Q: The target is a DUF86 domain-containing protein from Bacillaceae: MYNVNRKKIEEILNNLKQVLEIVRPILNYSQEQFIEDKFATLALERAMHISVESIVDVGNYLIDGFIMRDPGSYVDIIEILNDERVIPDEEAIKLKQLVEFRKNLVHDYTRLNYNYLFQLFKEMYNAISNFEKYVYEYLRKELG

The starting minibinder is: SGADEAEYRRLYREFMAEYGGLSTIGQMYALRAVQKRNAGASPRLQRAMRRLRRRLREQSRREIAAQ

In silico complex, binder last:
Amino acid sequence: MYNVNRKKIEEILNNLKQVLEIVRPILNYSQEQFIEDKFATLALERAMHISVESIVDVGNYLIDGFIMRDPGSYVDIIEILNDERVIPDEEAIKLKQLVEFRKNLVHDYTRLNYNYLFQLFKEMYNAISNFEKYVYEYLRKELG
Amino acid sequence: SGADEAEYRRLYREFMAEYGGLSTIGQMYALRAVQKRNAGASPRLQRAMRRLRRRLREQSRREIAAQ
Repeated sequence: MYNVNRKKIEEILNNLKQVLEIVRPILNYSQEQFIEDKFATLALERAMHISVESIVDVGNYLIDGFIMRDPGSYVDIIEILNDERVIPDEEAIKLKQLVEFRKNLVHDYTRLNYNYLFQLFKEMYNAISNFEKYVYEYLRKELG
Repeated sequence: SGADEAEYRRLYREFMAEYGGLSTIGQMYALRAVQKRNAGASPRLQRAMRRLRRRLREQSRREIAAQ
């Protein structure tokens, strides 16, 4: 049968939820306010990194547990989840853009574009927040 | 389309000739390997493989429900 690590998926999604709540007030900042607040810039950078890793990790647990095709890239993880109808088309478009930013967070962190980070956060917040709902709906449908 | 249907029917026949003796779960593992070997395949073959995967997944669900 399927071998899905539901406990680990739930742990990752619960942590992501807590992280998003911490940075949620930043949605109401002006761009200037954000750039000048060094605590907010570090907090958001970390929160967005956690968001990307959480989505990728949950994606991999679903891919392995449901015997989906092997991903060729981080972005391909999102494509697989969309192909399998874990997430709808509009969610996949957003999350592919977010995951493409992973290399900047991991490798180019000394030259990170904080204006773009803030813009991306505002554009992606709802998509990141809704990911949990789509994952739990899929688990309920496929596992009963 | 007719070309998509023909490609799918060919894929299905070839897949079942080689892997039809496996359980449905075993066939899903086999298809994962086939998809990996054909990562650069035409869009038509890729669509056919996705269609085959959906069929195997539905079959697995029916087998579970009939338990």

A: Every structure and outcome here is computed, with effects judged by comparing predicted interfaces rather than by measurement.

Q: Trial 1 makes R50→L and R53→Q in the binder's helix 3. R50 rests against target D83, while R53 touches target M68, forms a salt bridge with E84 and hydrogen-bonds to the backbone of F66 and I67. Is binding predicted to strengthen or weaken?

A: It is predicted to weaken, so the starting sequence remains the working design. The variant has no reliable placement on the target. Losing two positive charges beside acidic residues is a plausible cause.

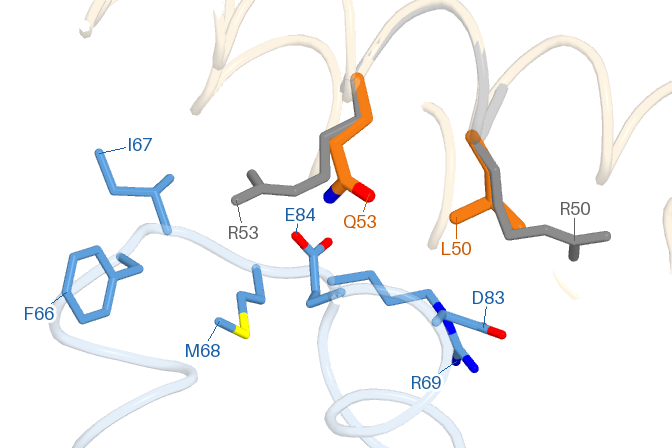
R53→Q and R50→L overlaid on the earlier pose near target F66, I67, M68, D83 and E84, with old side chains gray, new ones orange and target residues blue. Each close-up shows one of several predicted models, with close polar atoms joined by dashes; the discussion ignores those that don't recur across predictions.

Q: Trial 2 pairs S1→D, at a loop position without steady target contact, with Q35→E in helix 2, where glutamine touches target R69. Is it worth pursuing?

A: No, it is predicted to bind worse. Glutamate might seem to suit a neighboring arginine, but the pose is uncertain, leaving no contacts to explain the decline.

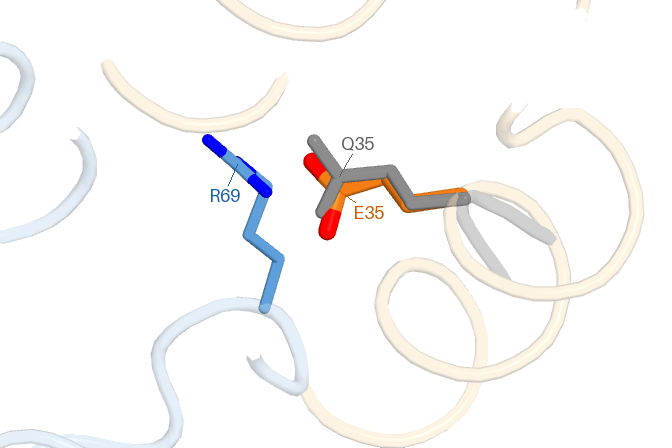
Q35→E overlaid on the earlier pose beside target R69.

Q: Trial 3 makes Y29→V in helix 2 and S60→V in helix 3. Y29 lies against target I67, and S60 grazes target Y2. How does predicted affinity compare with the working design?

A: It is far higher, and both mutations carry forward. V29 still meets target I67, and V60 now sits against Y2. Valine probably offers that aromatic ring a better nonpolar surface than serine, though neither mutation is tested alone.

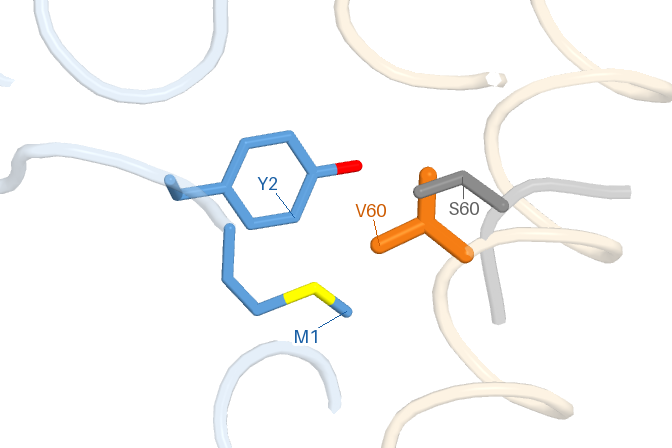
S60→V beside target M1 and Y2.

Q: Trial 4 makes V29→F and R50→K, at the contacts with target I67 and D83 respectively. Does binding improve?

A: No, predicted binding declines sharply, with no dependable pose. Lysine keeps the charge but changes reach and hydrogen-bonding geometry, while phenylalanine reshapes a nonpolar contact. Either could matter.

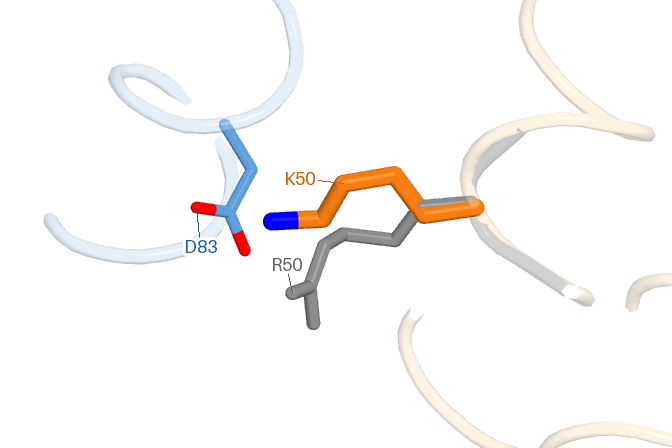
R50→K superimposed on the earlier pose beside target D83.

Q: Trial 5 puts I25→F and R32→I in helix 2. I25 nestles against target M1, Y2 and I67, and R32 against I67 and M68. Does this damage the interface?

A: Yes, binding is expected to suffer badly, and the binder's placement is unclear. A rigid ring may fit poorly at 25, or isoleucine may lack the reach needed at 32.

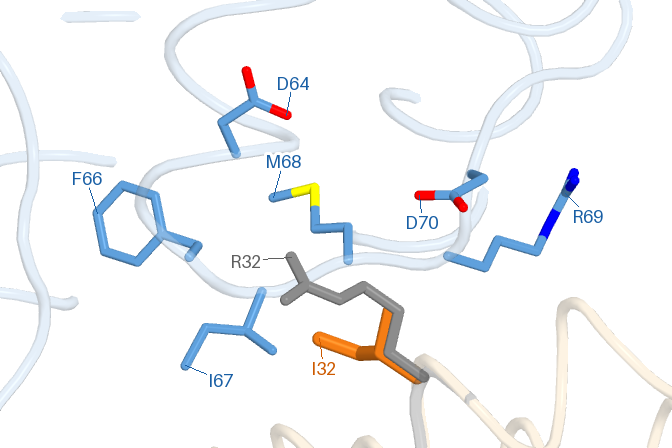
R32→I overlaid on the earlier pose near target I67, M68, R69 and D70.

Q: Trial 6 combines K36→I in helix 2 with R61→E in helix 3. The old residues form salt bridges with target D70 and E142 respectively. Should it bind worse than the working design?

A: Yes, far worse in the prediction, which settles on no clear pose. Neither replacement can make those bridges, and glutamate may also repel target E142.

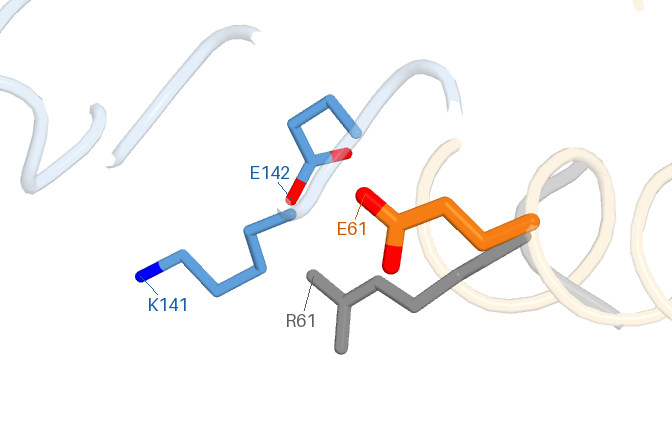
R61→E superimposed on the earlier pose beside target K141 and E142.

Q: Trial 7 combines K36→I with R57→M in helix 3. K36 pairs with target D70, while R57 touches target E142 and holds E84 by a salt bridge and a backbone hydrogen bond. Stronger or weaker?

A: Predicted binding is much weaker, without a trustworthy pose. Methionine is long and flexible but uncharged, so lost charge pairing at either site is a likely cause.

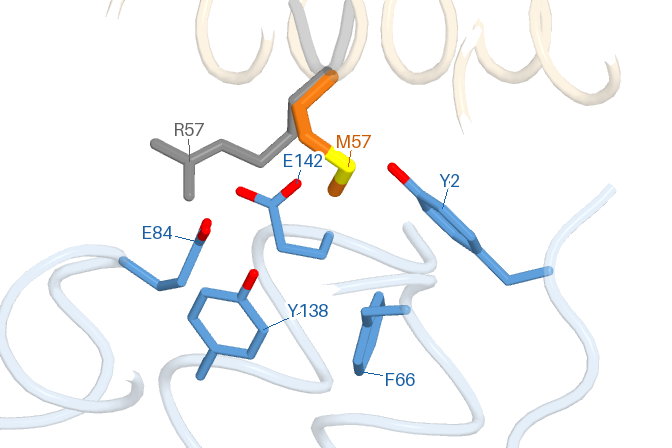
R57→M overlaid on the earlier pose near target Y2, F66, E84 and E142.

Q: Trial 8 makes G26→D in helix 2, where glycine has no lasting target contact, and V60→A, where valine meets target Y2. Is this one worth pursuing?

A: No, modelled binding is far worse and the pose is unresolved. Alanine may be too small to cover Y2, or aspartate may bring an unwelcome charge beside the binder's nonpolar I25.

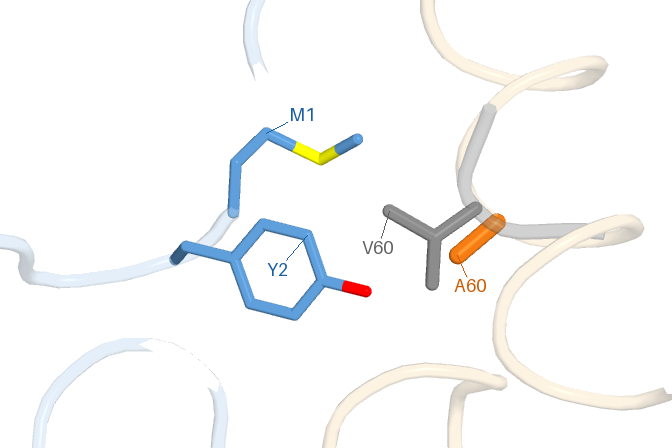
V60→A superimposed on the earlier pose beside target M1 and Y2.

Q: Trial 9 makes R53→N and R61→V. R53 engages target F66, I67, M68 and E84, and R61 pairs with target E142. How does the variant compare?

A: Its predicted affinity falls far short, and no convincing placement emerges. Both replacements are short and neutral, so they probably cannot engage the target's glutamates as arginine does.

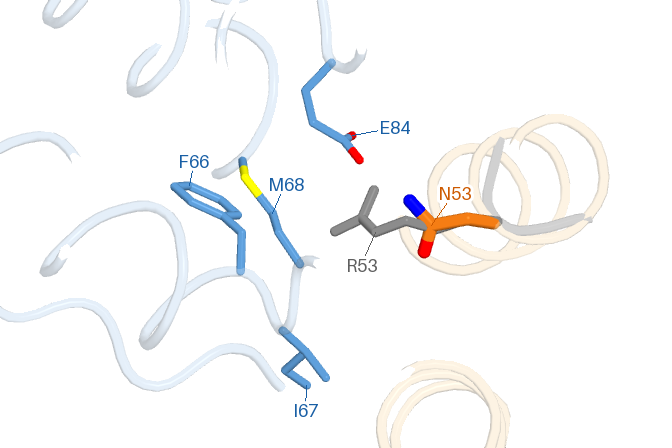
R53→N overlaid on the earlier pose near target F66, I67, M68 and E84.

Q: Trial 10 swaps charges in helix 3 with R61→E and E63→K. R61 bridges to target E142, while E63 only brushes target M1. Is binding improved?

A: No, it drops steeply in the prediction, leaving the pose in doubt. Net charge is unchanged, which suggests that where the positive charge sits matters.

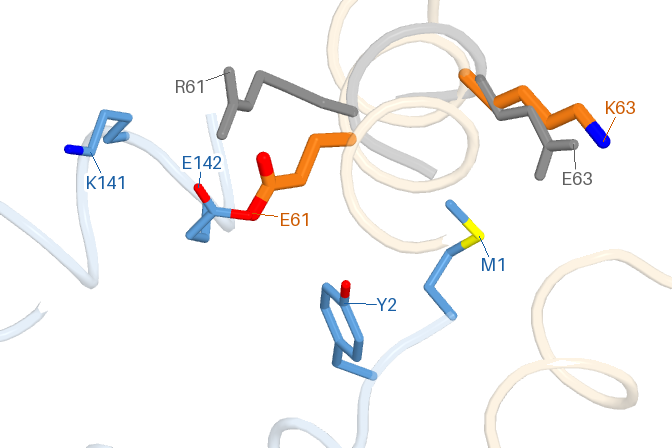
R61→E and E63→K superimposed on the earlier pose near target M1, Y2, K141 and E142.

Q: Trial 11 makes I25→H and M28→F in helix 2. Both old residues touch target Y2 and I67, and I25 also meets target M1. Does the interface suffer?

A: Yes, predicted binding suffers greatly. H25 touches target M1 and hydrogen-bonds to its backbone but loses Y2 and I67, while F28 contacts all three. Binder R50 gains a salt bridge with target D83, and binder I64 loses target M1. The new polar bonds apparently fail to make up for the disturbed nonpolar fit.

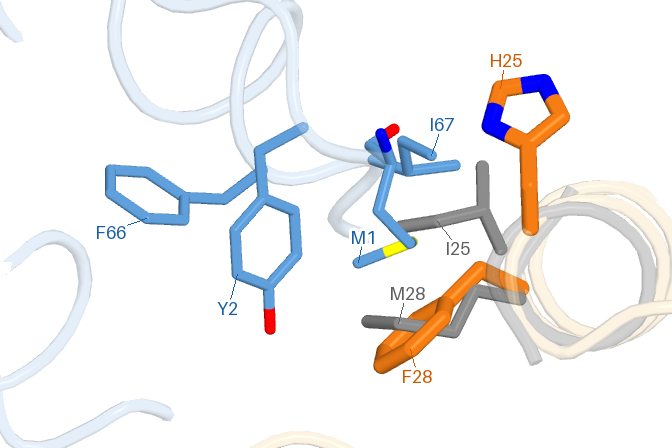
M28→F and I25→H beside target M1, Y2, F66 and I67.

Q: Trial 12 makes R53→N and R57→D. Both arginines form salt bridges with target E84 and hydrogen bonds to the target's backbone. Should this bind worse?

A: Yes, it is expected to bind far worse, with no reliable pose. Target E84 would lose both partners and face an aspartate, probably turning attraction into repulsion.

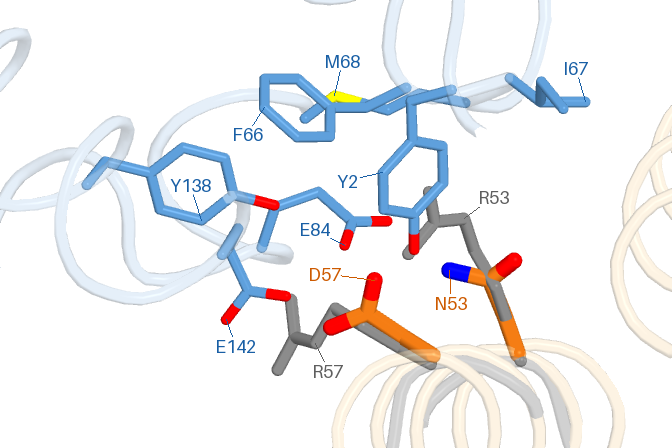
R53→N and R57→D overlaid on the earlier pose near target F66, I67, E84 and E142.

Q: Trial 13 makes K36→V, at the salt bridge with target D70, and E63→L, at the glancing contact with target M1. Does binding strengthen or weaken?

A: It is predicted to weaken greatly, and the placement is uncertain. Every replacement of K36 fares badly, suggesting that its bridge matters, although each comes with a second mutation.

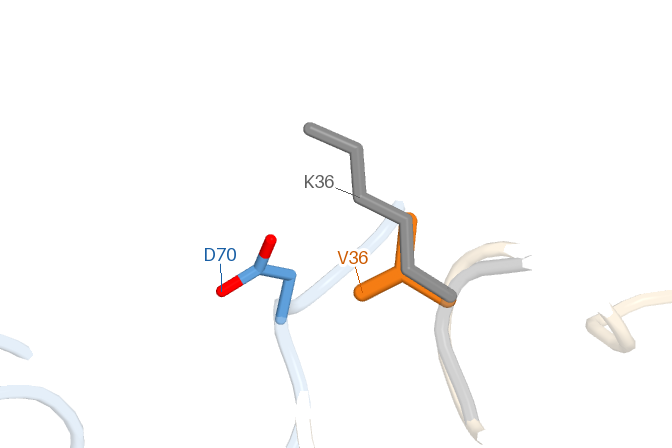
K36→V superimposed on the earlier pose beside target D70.

Q: Trial 14 restores tyrosine with V29→Y and adds M49→F in helix 3. V29 touches target I67, and M49 has no stable target contact. Is it worth pursuing?

A: Yes, it is predicted to bind far better and becomes the working design. Y29 meets target I67, while F49 makes no steady contact. Binder R57 gains a hydrogen bond to target Y2. Binder R53 now touches target R69, giving up its packing against E84 and its backbone bonds to F66 and I67. Binder R54 approaches the like-charged target R85.

These contacts don't clearly explain the gain. The aromatic residues may adjust how the helices sit, but neither can take sole credit.

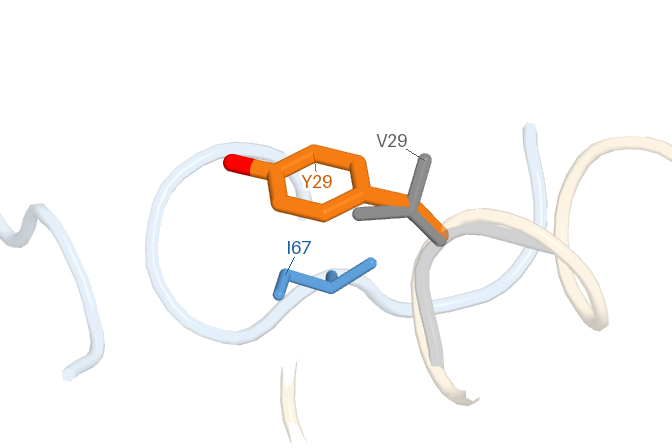
V29→Y beside target I67.

Q: Trial 15 makes M28→Q and V60→T. Both old residues lie against target Y2, and M28 also meets target I67. How does affinity compare?

A: It is predicted to fall far below the working design's. Q28 keeps both contacts and hydrogen-bonds to target Y2, while T60 touches target M1 and Y2. Binder R53 leaves target R69, regaining contact with E84 and the I67 backbone. Burying polar groups in this nonpolar patch probably costs more than the new bonds return.

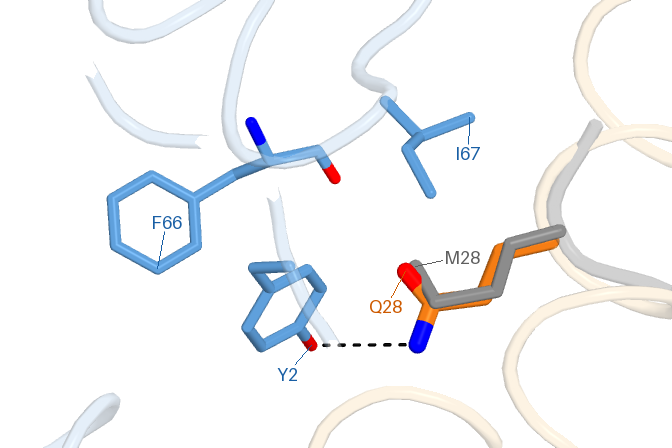
M28→Q beside target Y2, F66 and I67.

Q: Trial 16 makes R57→S and I64→L in helix 3. R57 now hydrogen-bonds to target Y2 and the F66 backbone, bridges to E84 and touches E142. I64 meets target M1 and L143. Does binding improve?

A: No, modelled binding declines sharply, with no settled pose. Serine is probably too short to sustain arginine's network, though leucine's different branching may contribute.

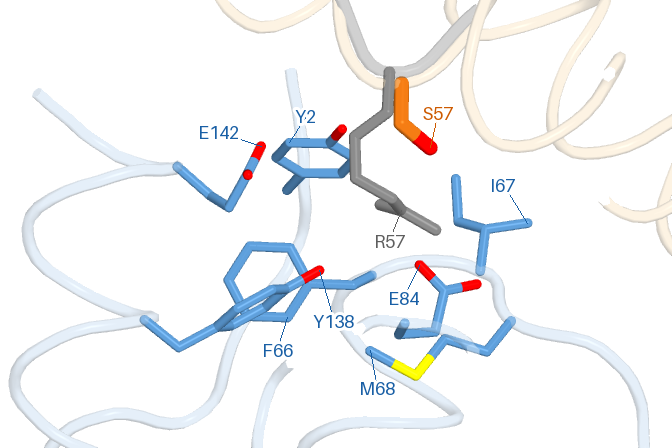
R57→S overlaid on the earlier pose near target Y2, F66, E84 and E142.

Q: Trial 17 makes Y29→F and R61→L. Y29 touches target I67, and R61 lies against the like-charged target K141 while pairing with E142. Does this harm the interface?

A: Yes, binding is predicted to suffer heavily, and the pose is unreliable. Losing the E142 bridge may outweigh any relief from K141 repulsion, but the missing tyrosine hydroxyl could also matter.

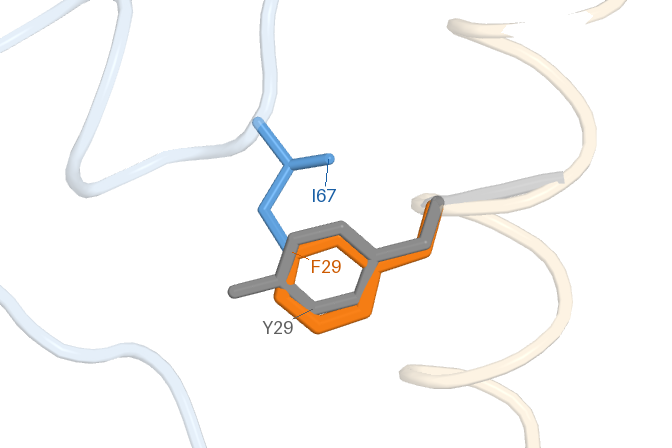
Y29→F superimposed on the earlier pose beside target I67.

Q: Which design is best overall?

A: The predictions favor the one from trial 14: SGADEAEYRRLYREFMAEYGGLSTIGQMYALRAVQKRNAGASPRLQRAFRRLRRRLREQVRREIAAQ

It differs from the start only by M49→F and S60→V. Its interface is modelled with confidence, and its predicted binding is far better.

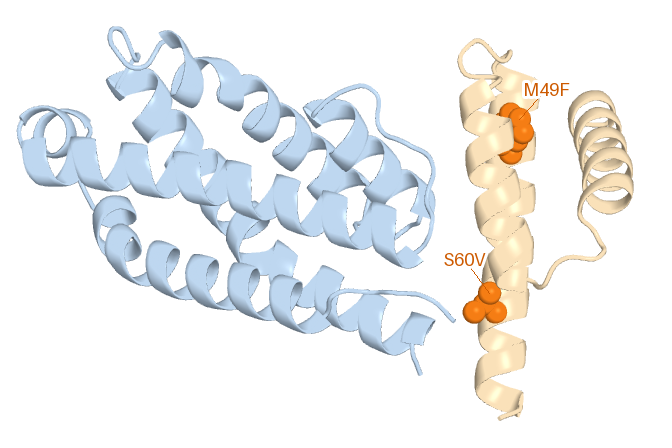
The whole final complex, with the target pale blue, the binder pale orange and side chains that differ from the start as orange spheres.

Q: What does this target want from a binder?

A: The predictions favor nonpolar surfaces against target M1, Y2, I67 and L143, supplied by binder I25, M28, Y29, V60 and I64. They also favor long, positive side chains at binder K36, R57 and R61, paired with target D70, E84 and E142 respectively. Binder R32, Q35 and R53 line the target's I67 to D70 loop, and R50 meets target D83. Binder F49 may help indirectly.

They disfavor neutralizing or reversing those positive charges, and putting polar groups in the nonpolar patch, even where a hydrogen bond results. Because the mutations come in pairs, each single-position preference remains an inference.